# Designing an antibody against YdfZ

The surface this antibody covered on YdfZ, a selenium delivery protein from Enterobacteriaceae, combined an arginine-rich region with a hydrophobic patch of methionine, isoleucine and leucine. All structures and binding outcomes here were computed rather than measured.

The target sequence: MSPVMRGNPRALAVSLKGENTMMTYDRNRNAITTGSRVMISGTGHTGIIKAIESEGLDAGQIRRGKTVIVEGCEGKFAPVELIRLGMN

The starting antibody variable domains: VH: QVQLVQSGAEVKKPGSSVKVSCKASGGTSSNYEASWVRQAPGQGLEYLGEVLSLLGEENYNKKFKGRVTITADKSTSTAYMELSSLRSEDTAVYYCARYALNPSPGSLPFAYWGQGTMVTVSS VL: DVVMTQSPLSLPVTLGQPASISCRSSQSLNPLLLLLLLNWFQQRPGQSPRRLIYKASNRDSGVPDRFSGSGSGTDFTLKISRVEAEDVGVYYCMQYDNGLATFGQGTKLEIK

Modelled complex:
């Protein structure tokens, strides 16, 4: 566990404990979670978020690390390379 | 509904600094950091930058070569933009604009704008 | 660096007639991605800008349905089906990508 960051790092860590309700933020700062439909900004491919790997990571590490598994897409993606679809 | 109220007009000499405030009220968002845009007289909109401390992000327009510093004070719901080493071409109306990030899924950039702050830089 | 190019820069229109404003992004990205990044703003005389359209085609709350947006490739269009007096002002396209906002030059709409 890294030293405590200011803001909401503890709240995000709690929400990331494998309850499948964990939230992070996409390339344009929209909230994304398991079940969100996203586009991969580099390829334009789309898919549903299957999992977000958060164990031992703070909010910034989750957002910039290859932490997201998208159904139908090979490999892992950083939240910053995703854009949420179907907003509003 | 979120309202953004900016500090009043400023007249500054070249070489000095200006710090414009932007206070948010209304709405249910807990995050009041802002993006900043300026508009010189008769000209278009020019992006200055933004800071989003929750996400550890700072994005500044490189044109200003580090002369812009953007901060916020959550306890007063106030964002600030400071422009240093002022030049006459910095004469402009300065706008704050916001979106609420946490926990507002679907928040969109530049949804709310302040009224603008005229900054005049003259000898 | 991204450049957003608007055309025309000045647009005199007769009341009740349609208006069309074009915007082109210099960025070579996936066309579907660009649609998600493109916004339109209106600035009436003496007022702050107001967002009209987000994600290329979605009207913001309170925006009349005579305003519509569309895009194809790097080219985007704002249309006003019937111009009203209150539509006078300057219109800006803007691309927002990962914390970087880039505005077009603006199109000044006037009633002739």
């Amino acid at each position: 566990m890294s030293p405590v960051m200011r803001g909401n790092p503890r709240a995000l860590a709690v929400s990331l404990k494998g309850e499948n309700t964990m939230m992070t933020y996409d390339r344009n700062r929209n909230a994304i979670t398991t079940g969100s439909r996203v586009m991969i900004s580099g390829t334009g491919h789309t898919g549903i978020i299957k999992a977000i790997e958060s164990e031992g990571l703070d909010a910034g590490q989750i957002r910039r690390g290859k932490t997201v598994i998208v159904e139908g897409c090979e490999g892992k993606f950083a939240p910053v390379e995703l854009i949420r679809l179907g907003m509003n | 509904q979120v309202q953004l109220v900016q500090s009043g007009a400023e007249v500054k000499k070249p070489g000095s600094s200006v710090k414009v405030s932007c206070k948010a009220s209304g709405g249910t968002s807990s995050n009041y950091e802002a993006s900043w845009v300026r508009q010189a007289p008769g000209q278009g909109l020019e992006y200055l930058g933004e800071v989003l401390s929750l996400l550890g992000e700072e994005n500044y327009n490189k044109k200003f070569k580090g002369r812009v510093t953007i901060t916020a004070d959550k306890s007063t719901s106030t964002a600030y933009m400071e422009l240093s080493s002022l030049r006459s071409e910095d004469t402009a109306v300065y706008y704050c604009a916001r979106y609420a990030l946490n926990p507002s899924p679907g928040s969109l950039p530049f949804a709310y704008w302040g009224q603008g702050t005229m900054v005049t830089v003259s000898s | 660096d991204v450049v957003m190019t608007q055309s025309p820069l000045s647009l005199p229109v007769t009341l009740g007639q349609p208006a069309s404003i074009s915007c082109r992004s210099s960025q070579s990205l996936n066309p579907l991605l660009l649609l998600l990044l493109l916004n339109w703003f209106q600035q009436r005389p003496g007022q702050s800008p107001r967002r009209l359209i987000y994600k290329a085609s979605n009207r913001d709350s309170g925006v009349p349905d005579r305003f519509s947006g569309s895009g194809s490739g790097t080219d985007f269009t704002l249309k006003i089906s019937r111009v009203e007096a209150e539509d006078v002002g300057v219109y800006y396209c803007m691309q927002y990508d990962n914390g970087l906002a880039t505005f077009g030059q603006g199109t000044k709409l006037e009633i002739k």

Numbering ran sequentially along each chain, without an antibody scheme. At the start, heavy-chain Glu50 and Glu57 formed salt bridges with target Arg29, and Glu57 also reached target Arg63. Light-chain Asp97 paired with target Arg27, while light-chain leucines covered target Met39, Ile83 and Leu85. Each variant was built on the running best, initially this design.

1. Heavy-chain Leu101 to Ile and Asn102 to Ser had a roughly neutral predicted effect on binding. Ile101 gave up the leucine's packing against target Tyr25 and Arg29, and Ser102 stayed peripheral. That packing was apparently dispensable here, but neither replacement was kept.

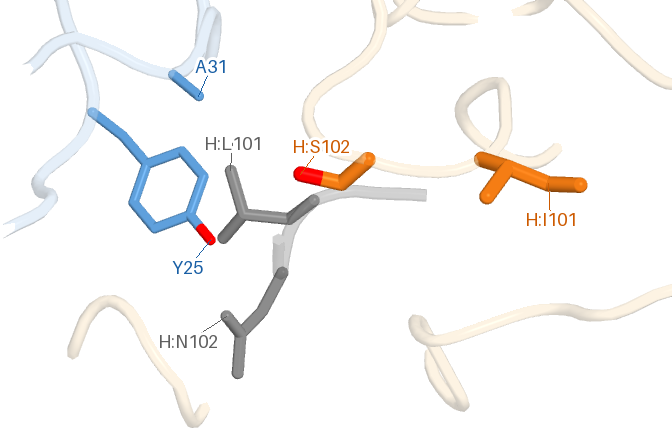
Heavy-chain Leu101 to Ile and Asn102 to Ser, with old side chains gray, new ones orange, and target Tyr25 and Ala31 blue. Here and below, any dashes link polar atoms that lie close in one sampled model; only those that persist from model to model count as bonds in the text.

2. Under heavy-chain Glu57 to Leu with light-chain Asn98 to Tyr and Gly99 to Gln, predicted binding was far worse. No reliable pose emerged. Leucine could not reproduce the glutamate's salt bridges to target Arg29 and Arg63, although the bulkier light-chain residues may also have contributed.

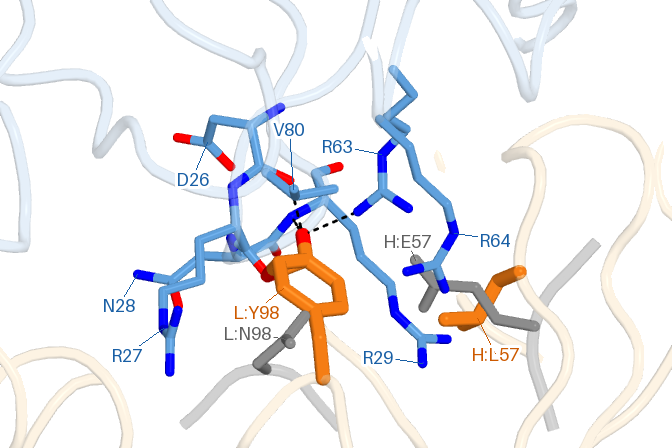
Light-chain Asn98 to Tyr and heavy-chain Glu57 to Leu, with target Arg27, Asn28, Arg29 and Arg63.

3. Basically, heavy-chain Pro105 to Ser with light-chain Leu32 to Phe and Tyr54 to Ala pushed predicted binding downward. Phe32 lost the leucine's contact with target Met39, suggesting that hydrophobicity alone was insufficient there. The other replacements involved only glancing contacts, but heavy-chain Leu55 also lost its backbone hydrogen bond to target Arg64.

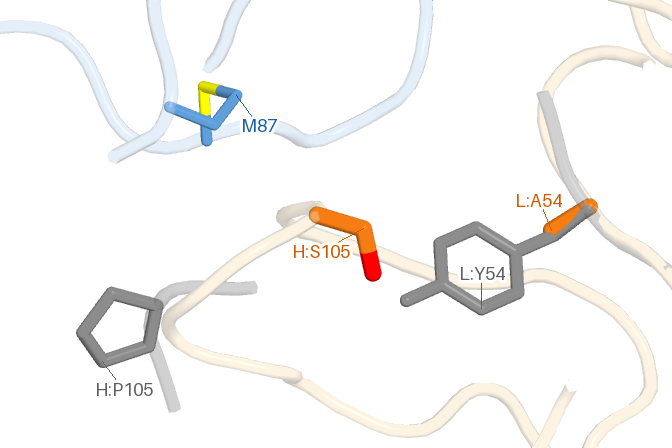
Heavy-chain Pro105 to Ser and light-chain Tyr54 to Ala, with target Met87.

4. Heavy-chain Tyr99 to Gln with light-chain Asn98 to Trp was unfavorable for predicted binding. Tyr99 had rested against target Arg29, while Asn98 had met target Arg27 and made a backbone hydrogen bond to Asn28. The new complex was too uncertain to show what became of those contacts.

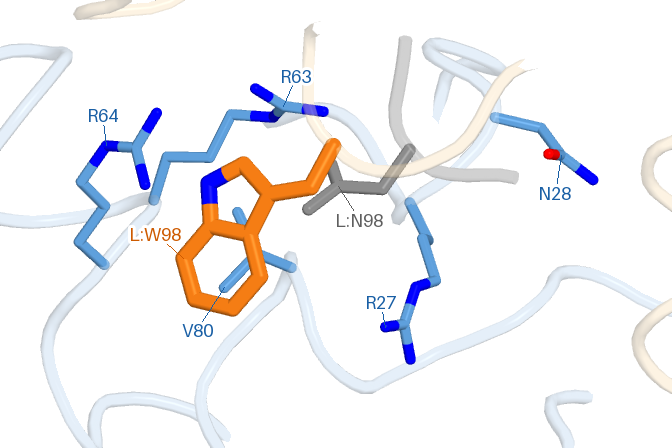
Light-chain Asn98 to Trp, with target Arg27, Asn28 and Arg63.

5. With heavy-chain Leu101 to Ile and Gly106 to Val, plus light-chain Tyr96 to Ala, the antibody was expected to bind much as before. Ala96 let go of target Asn28, but in a shifted pose Val106 reached target Met87 and Ile101 met Tyr25. Gains perhaps offset losses, and the running best stood.

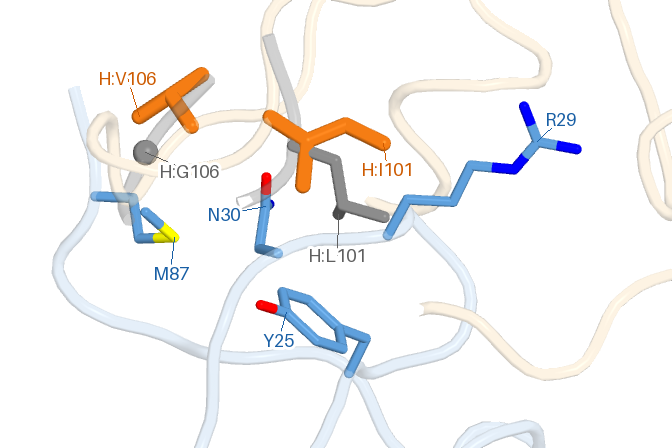
Heavy-chain Leu101 to Ile and Gly106 to Val, with target Tyr25, Arg29, Asn30 and Met87.

6. The computed verdict on heavy-chain Leu52 to Glu with light-chain Asp97 to Ser and Gly99 to Tyr was greatly reduced binding. Leu52 had lain against target Arg29, and Asp97 had paired with target Arg27. Serine lacked the charge for that pairing, but without a dependable pose the cause remained open.

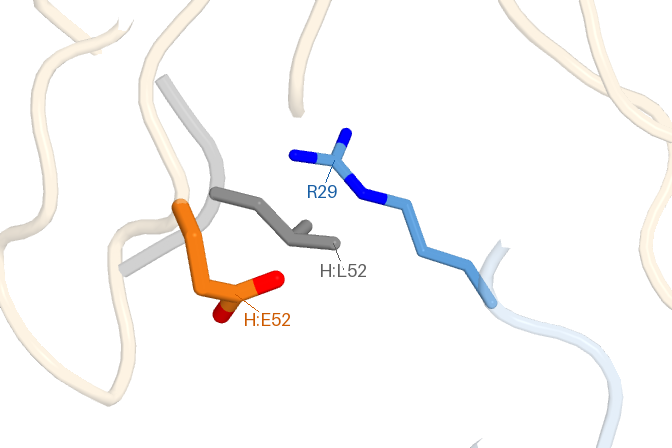
Heavy-chain Leu52 to Glu, overlaid on the earlier pose with target Arg29.

7. For heavy-chain Gly106 to Glu with light-chain Leu36 to Phe and Asp97 to Gly, the predicted effect was unfavorable. The pose moved, Glu106 found no partner, and the salt bridge to target Arg27 disappeared. Phe36 left target Met39, Ile83 and Leu85, a patch that perhaps suited leucine better than a rigid ring.

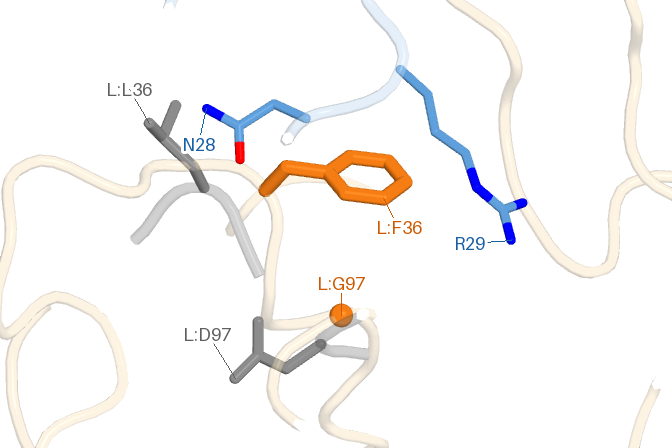
Light-chain Leu36 to Phe and Asp97 to Gly, with target Asn28 and Arg29.

8. Under heavy-chain Gly56 to Tyr and Gly106 to Ala, plus light-chain Leu33 to Ile, modelled binding was worse. Tyr56 gained packing against target Asn8, Asp58 and Gly60, whereas Ala106 made no lasting contact and Ile33 kept target Ile83 but lost Ser41. These mixed changes did not clearly explain the decline.

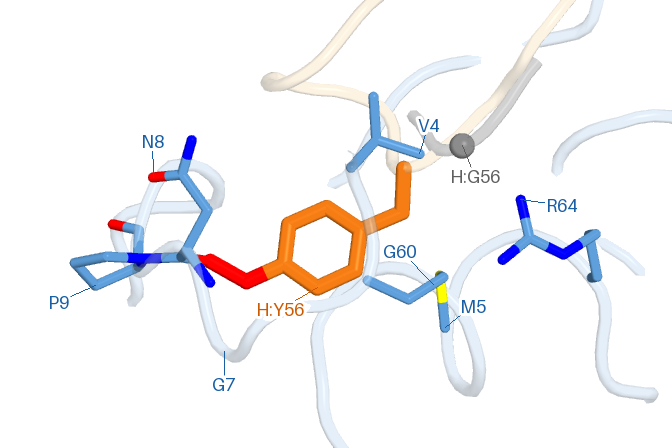
Heavy-chain Gly56 to Tyr, with target Asn8, Gly60 and Arg64.

9. Heavy-chain Leu108 to Gly with light-chain Asn30 to Met and Leu36 to Met pushed computed binding downward. The antibody could not be placed reliably. Only Leu36 had been substantially engaged, on the target's hydrophobic patch, though glycine might also have loosened the heavy-chain loop.

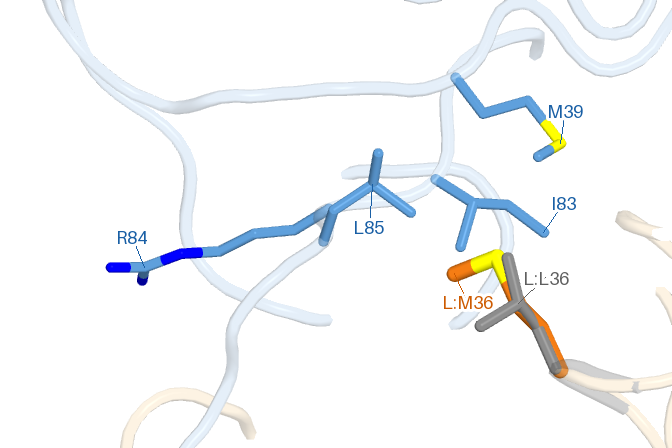
Light-chain Leu36 to Met, overlaid on the earlier pose with target Met39, Ile83 and Leu85.

10. Heavy-chain Glu50 to Tyr with Leu55 to Tyr was about neutral for predicted binding. The pose shifted and the salt bridges to target Arg29 vanished, while Tyr55 preserved the leucine's contacts and added target Ala59. Broader packing may have compensated, but neither replacement was retained.

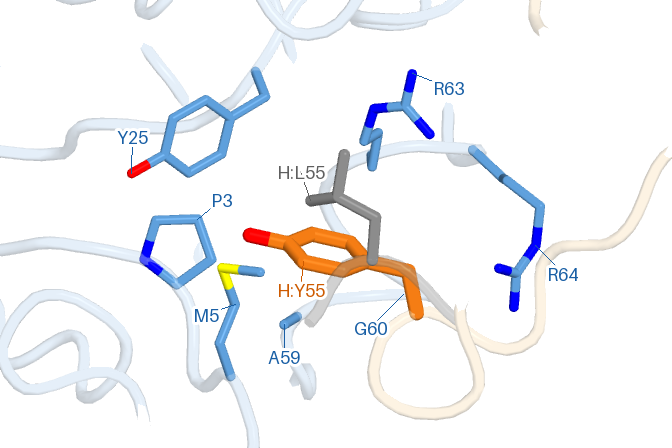
Heavy-chain Leu55 to Tyr, with target Tyr25, Ala59, Arg63 and Arg64.

11. With heavy-chain Gly106 to Glu and Leu108 to Gly, the antibody was expected to bind less avidly. Both positions had merely grazed target Asn30, and neither held a contact in the shifted pose. Such small losses explained little, so altered loop shape was a possible cause.

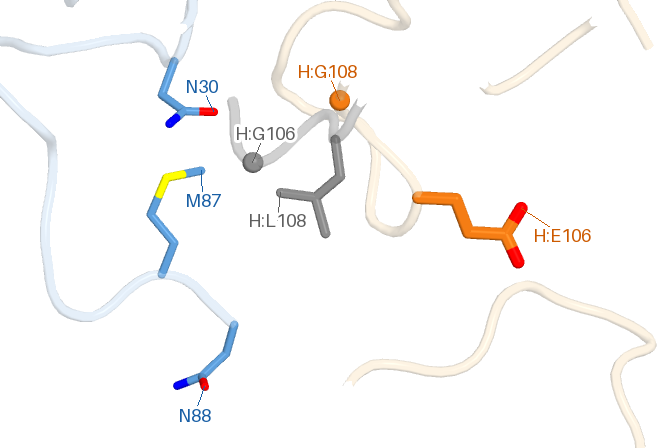
Heavy-chain Gly106 to Glu and Leu108 to Gly, with target Asn30, Met87 and Asn88.

12. The computed verdict on heavy-chain Ser29 to Phe and Leu52 to Met was improved binding, and this variant became the running best. Heavy-chain position 29 stayed off the target. Met52 still lay against target Arg29, and light-chain Asn98 gained a hydrogen bond to target Arg63. Flexible methionine may have fitted better, but neither replacement was tested alone.

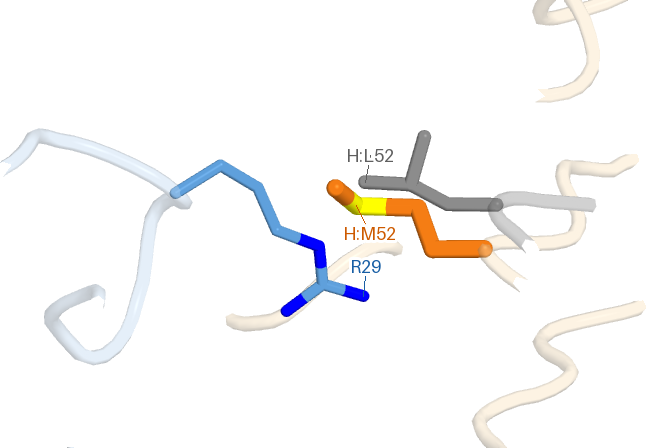
Heavy-chain Leu52 to Met, with target Arg29.

13. Heavy-chain Tyr99 to Arg with light-chain Asn30 to Leu and Leu32 to Arg had a favorable predicted effect, and all were carried forward. Arg99 stayed against target Arg29 and added hydrogen bonds to target Asn30 and the Asn28 backbone. Leu30 settled onto target Thr43, while Arg32 lay along target Met39 and hydrogen-bonded to the Gly44 backbone. Arginine's long stem and polar tip plausibly served both packing and bonding.

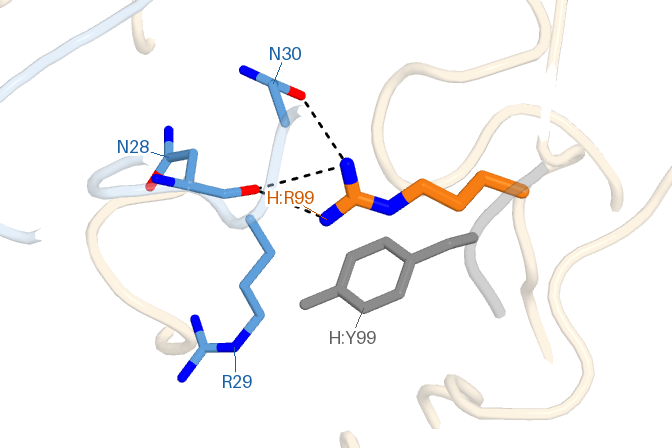
Heavy-chain Tyr99 to Arg, with target Asn28, Arg29 and Asn30.

14. Under heavy-chain Leu54 to Glu and Arg99 to Thr, predicted binding was worse. The pose moved, Glu54 lost the leucine's packing against target Tyr25, and Thr99 lost the contacts with target Asn28 through Asn30. Threonine was probably too short, and glutamate a poor partner for an aromatic ring.

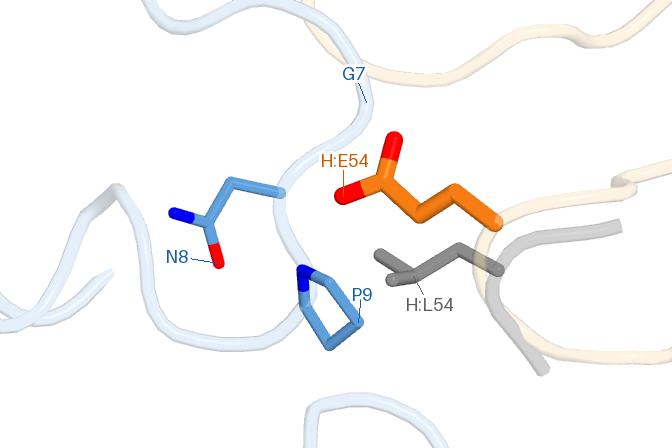
Heavy-chain Leu54 to Glu, with target Gly7, Asn8 and Pro9.

15. Basically, light-chain Asp97 to Tyr and Asn98 to Trp pushed modelled binding downward. Tyr97 exchanged the salt bridge to target Arg27 for packing and a hydrogen bond, while Trp98 spread across target Arg27, Arg63 and Val80. The added aromatic contact did not pay off, perhaps because the bulk fitted poorly.

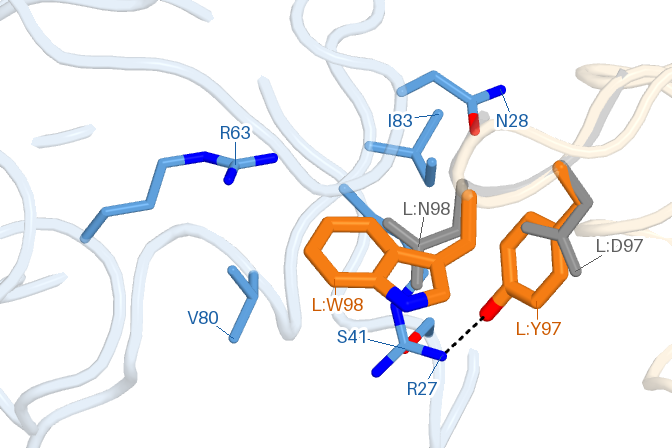
Light-chain Asp97 to Tyr and Asn98 to Trp, with target Arg27, Asn28, Arg63 and Val80.

16. Heavy-chain Pro109 to Asn with light-chain Asp97 to Trp was roughly neutral for predicted binding, and was not kept. In a shifted pose, Asn109 lost only faint contacts and Trp97 leaned on target Arg27 and Ile83. Packing could apparently stand in for the salt bridge in this setting.

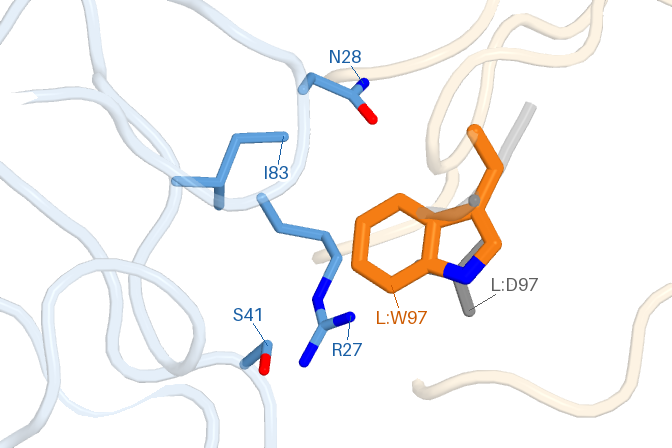
Light-chain Asp97 to Trp, with target Arg27, Asn28, Ser41 and Ile83.

17. With heavy-chain Asn102 to Gly and light-chain Asn98 to Arg, the antibody was expected to bind more avidly, and it became the running best. Arg98 kept the backbone hydrogen bond to target Asn28 and lay against target Arg27 despite their like charges. Gly102 only brushed target Met87, but heavy-chain Pro103 and Ser104 now engaged that residue, and heavy-chain Ser107 hydrogen-bonded to target Arg84. Glycine may have let the loop settle, though its contribution was not isolated.

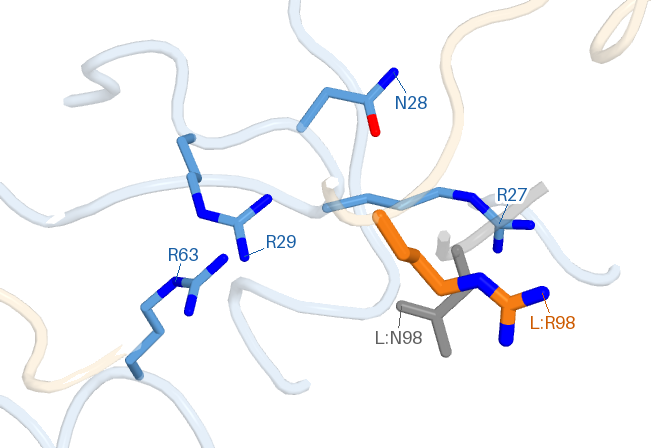
Light-chain Asn98 to Arg, with target Arg27, Asn28, Arg29 and Arg63.

18. The computed verdict on heavy-chain Tyr32 to Pro and Leu108 to Pro was sharply reduced binding. Neither original residue had gripped the target, yet the newly gained contacts with target Arg84 and Met87 disappeared. Proline's restricted backbone probably distorted one or both loops.

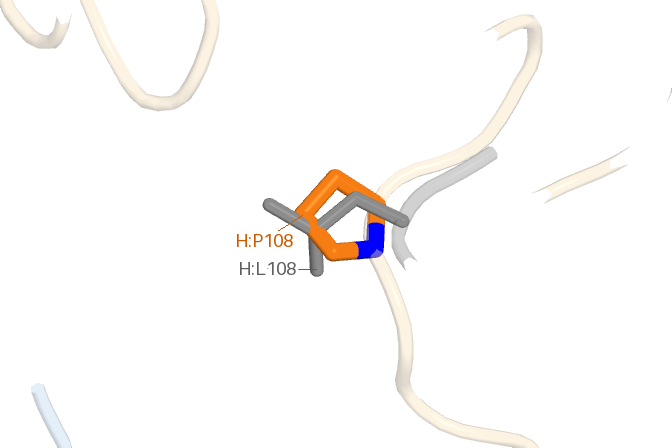
Heavy-chain Leu108 to Pro, with no target residue near enough to draw.

The overall best was variant 17, predicted to bind far better than the start, with a confidently modelled interface. It carried heavy-chain Phe29, Met52, Arg99 and Gly102, and light-chain Leu30, Arg32 and Arg98.

Its sequence: VH: QVQLVQSGAEVKKPGSSVKVSCKASGGTFSNYEASWVRQAPGQGLEYLGEVMSLLGEENYNKKFKGRVTITADKSTSTAYMELSSLRSEDTAVYYCARRALGPSPGSLPFAYWGQGTMVTVSS VL: DVVMTQSPLSLPVTLGQPASISCRSSQSLLPRLLLLLLNWFQQRPGQSPRRLIYKASNRDSGVPDRFSGSGSGTDFTLKISRVEAEDVGVYYCMQYDRGLATFGQGTKLEIK

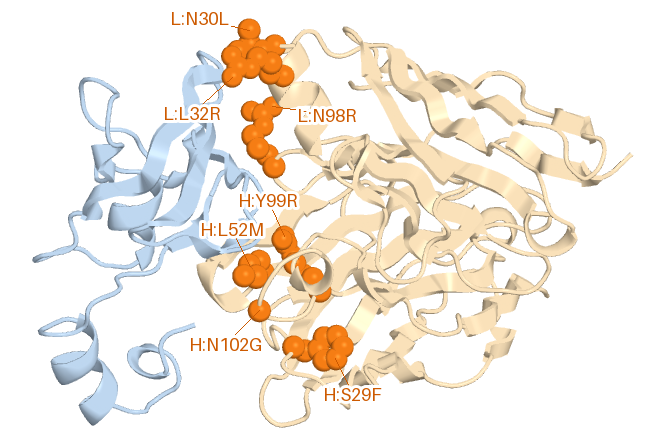
The final complex, with the target pale blue, the antibody pale orange, and side chains changed from the start as orange spheres.

So what did this target want? Around target Tyr25, Arg29 and Arg63, the predictions favored hydrophobic side chains at heavy-chain 52, 54 and 55 beside acidic Glu57, with heavy-chain Glu50 more negotiable. They favored a long hydrogen-bond donor at heavy-chain 99, and a following loop free to reach target Arg84 and Met87. Leucines at light-chain 30, 33 and 36 covered the hydrophobic patch and its rim, where light-chain Arg32 combined packing with a hydrogen bond. Light-chain 96 to 98 held target Arg27 and Asn28 through an acid at 97 and backbone hydrogen bonds on either side.

The predictions disfavored variants with new prolines in the heavy-chain loops, glycine at heavy-chain 108, shorter polar residues at heavy-chain 99, or aromatic rings at light-chain 32, 36 or 98. Because replacements always came in groups, each of these preferences remained an inference.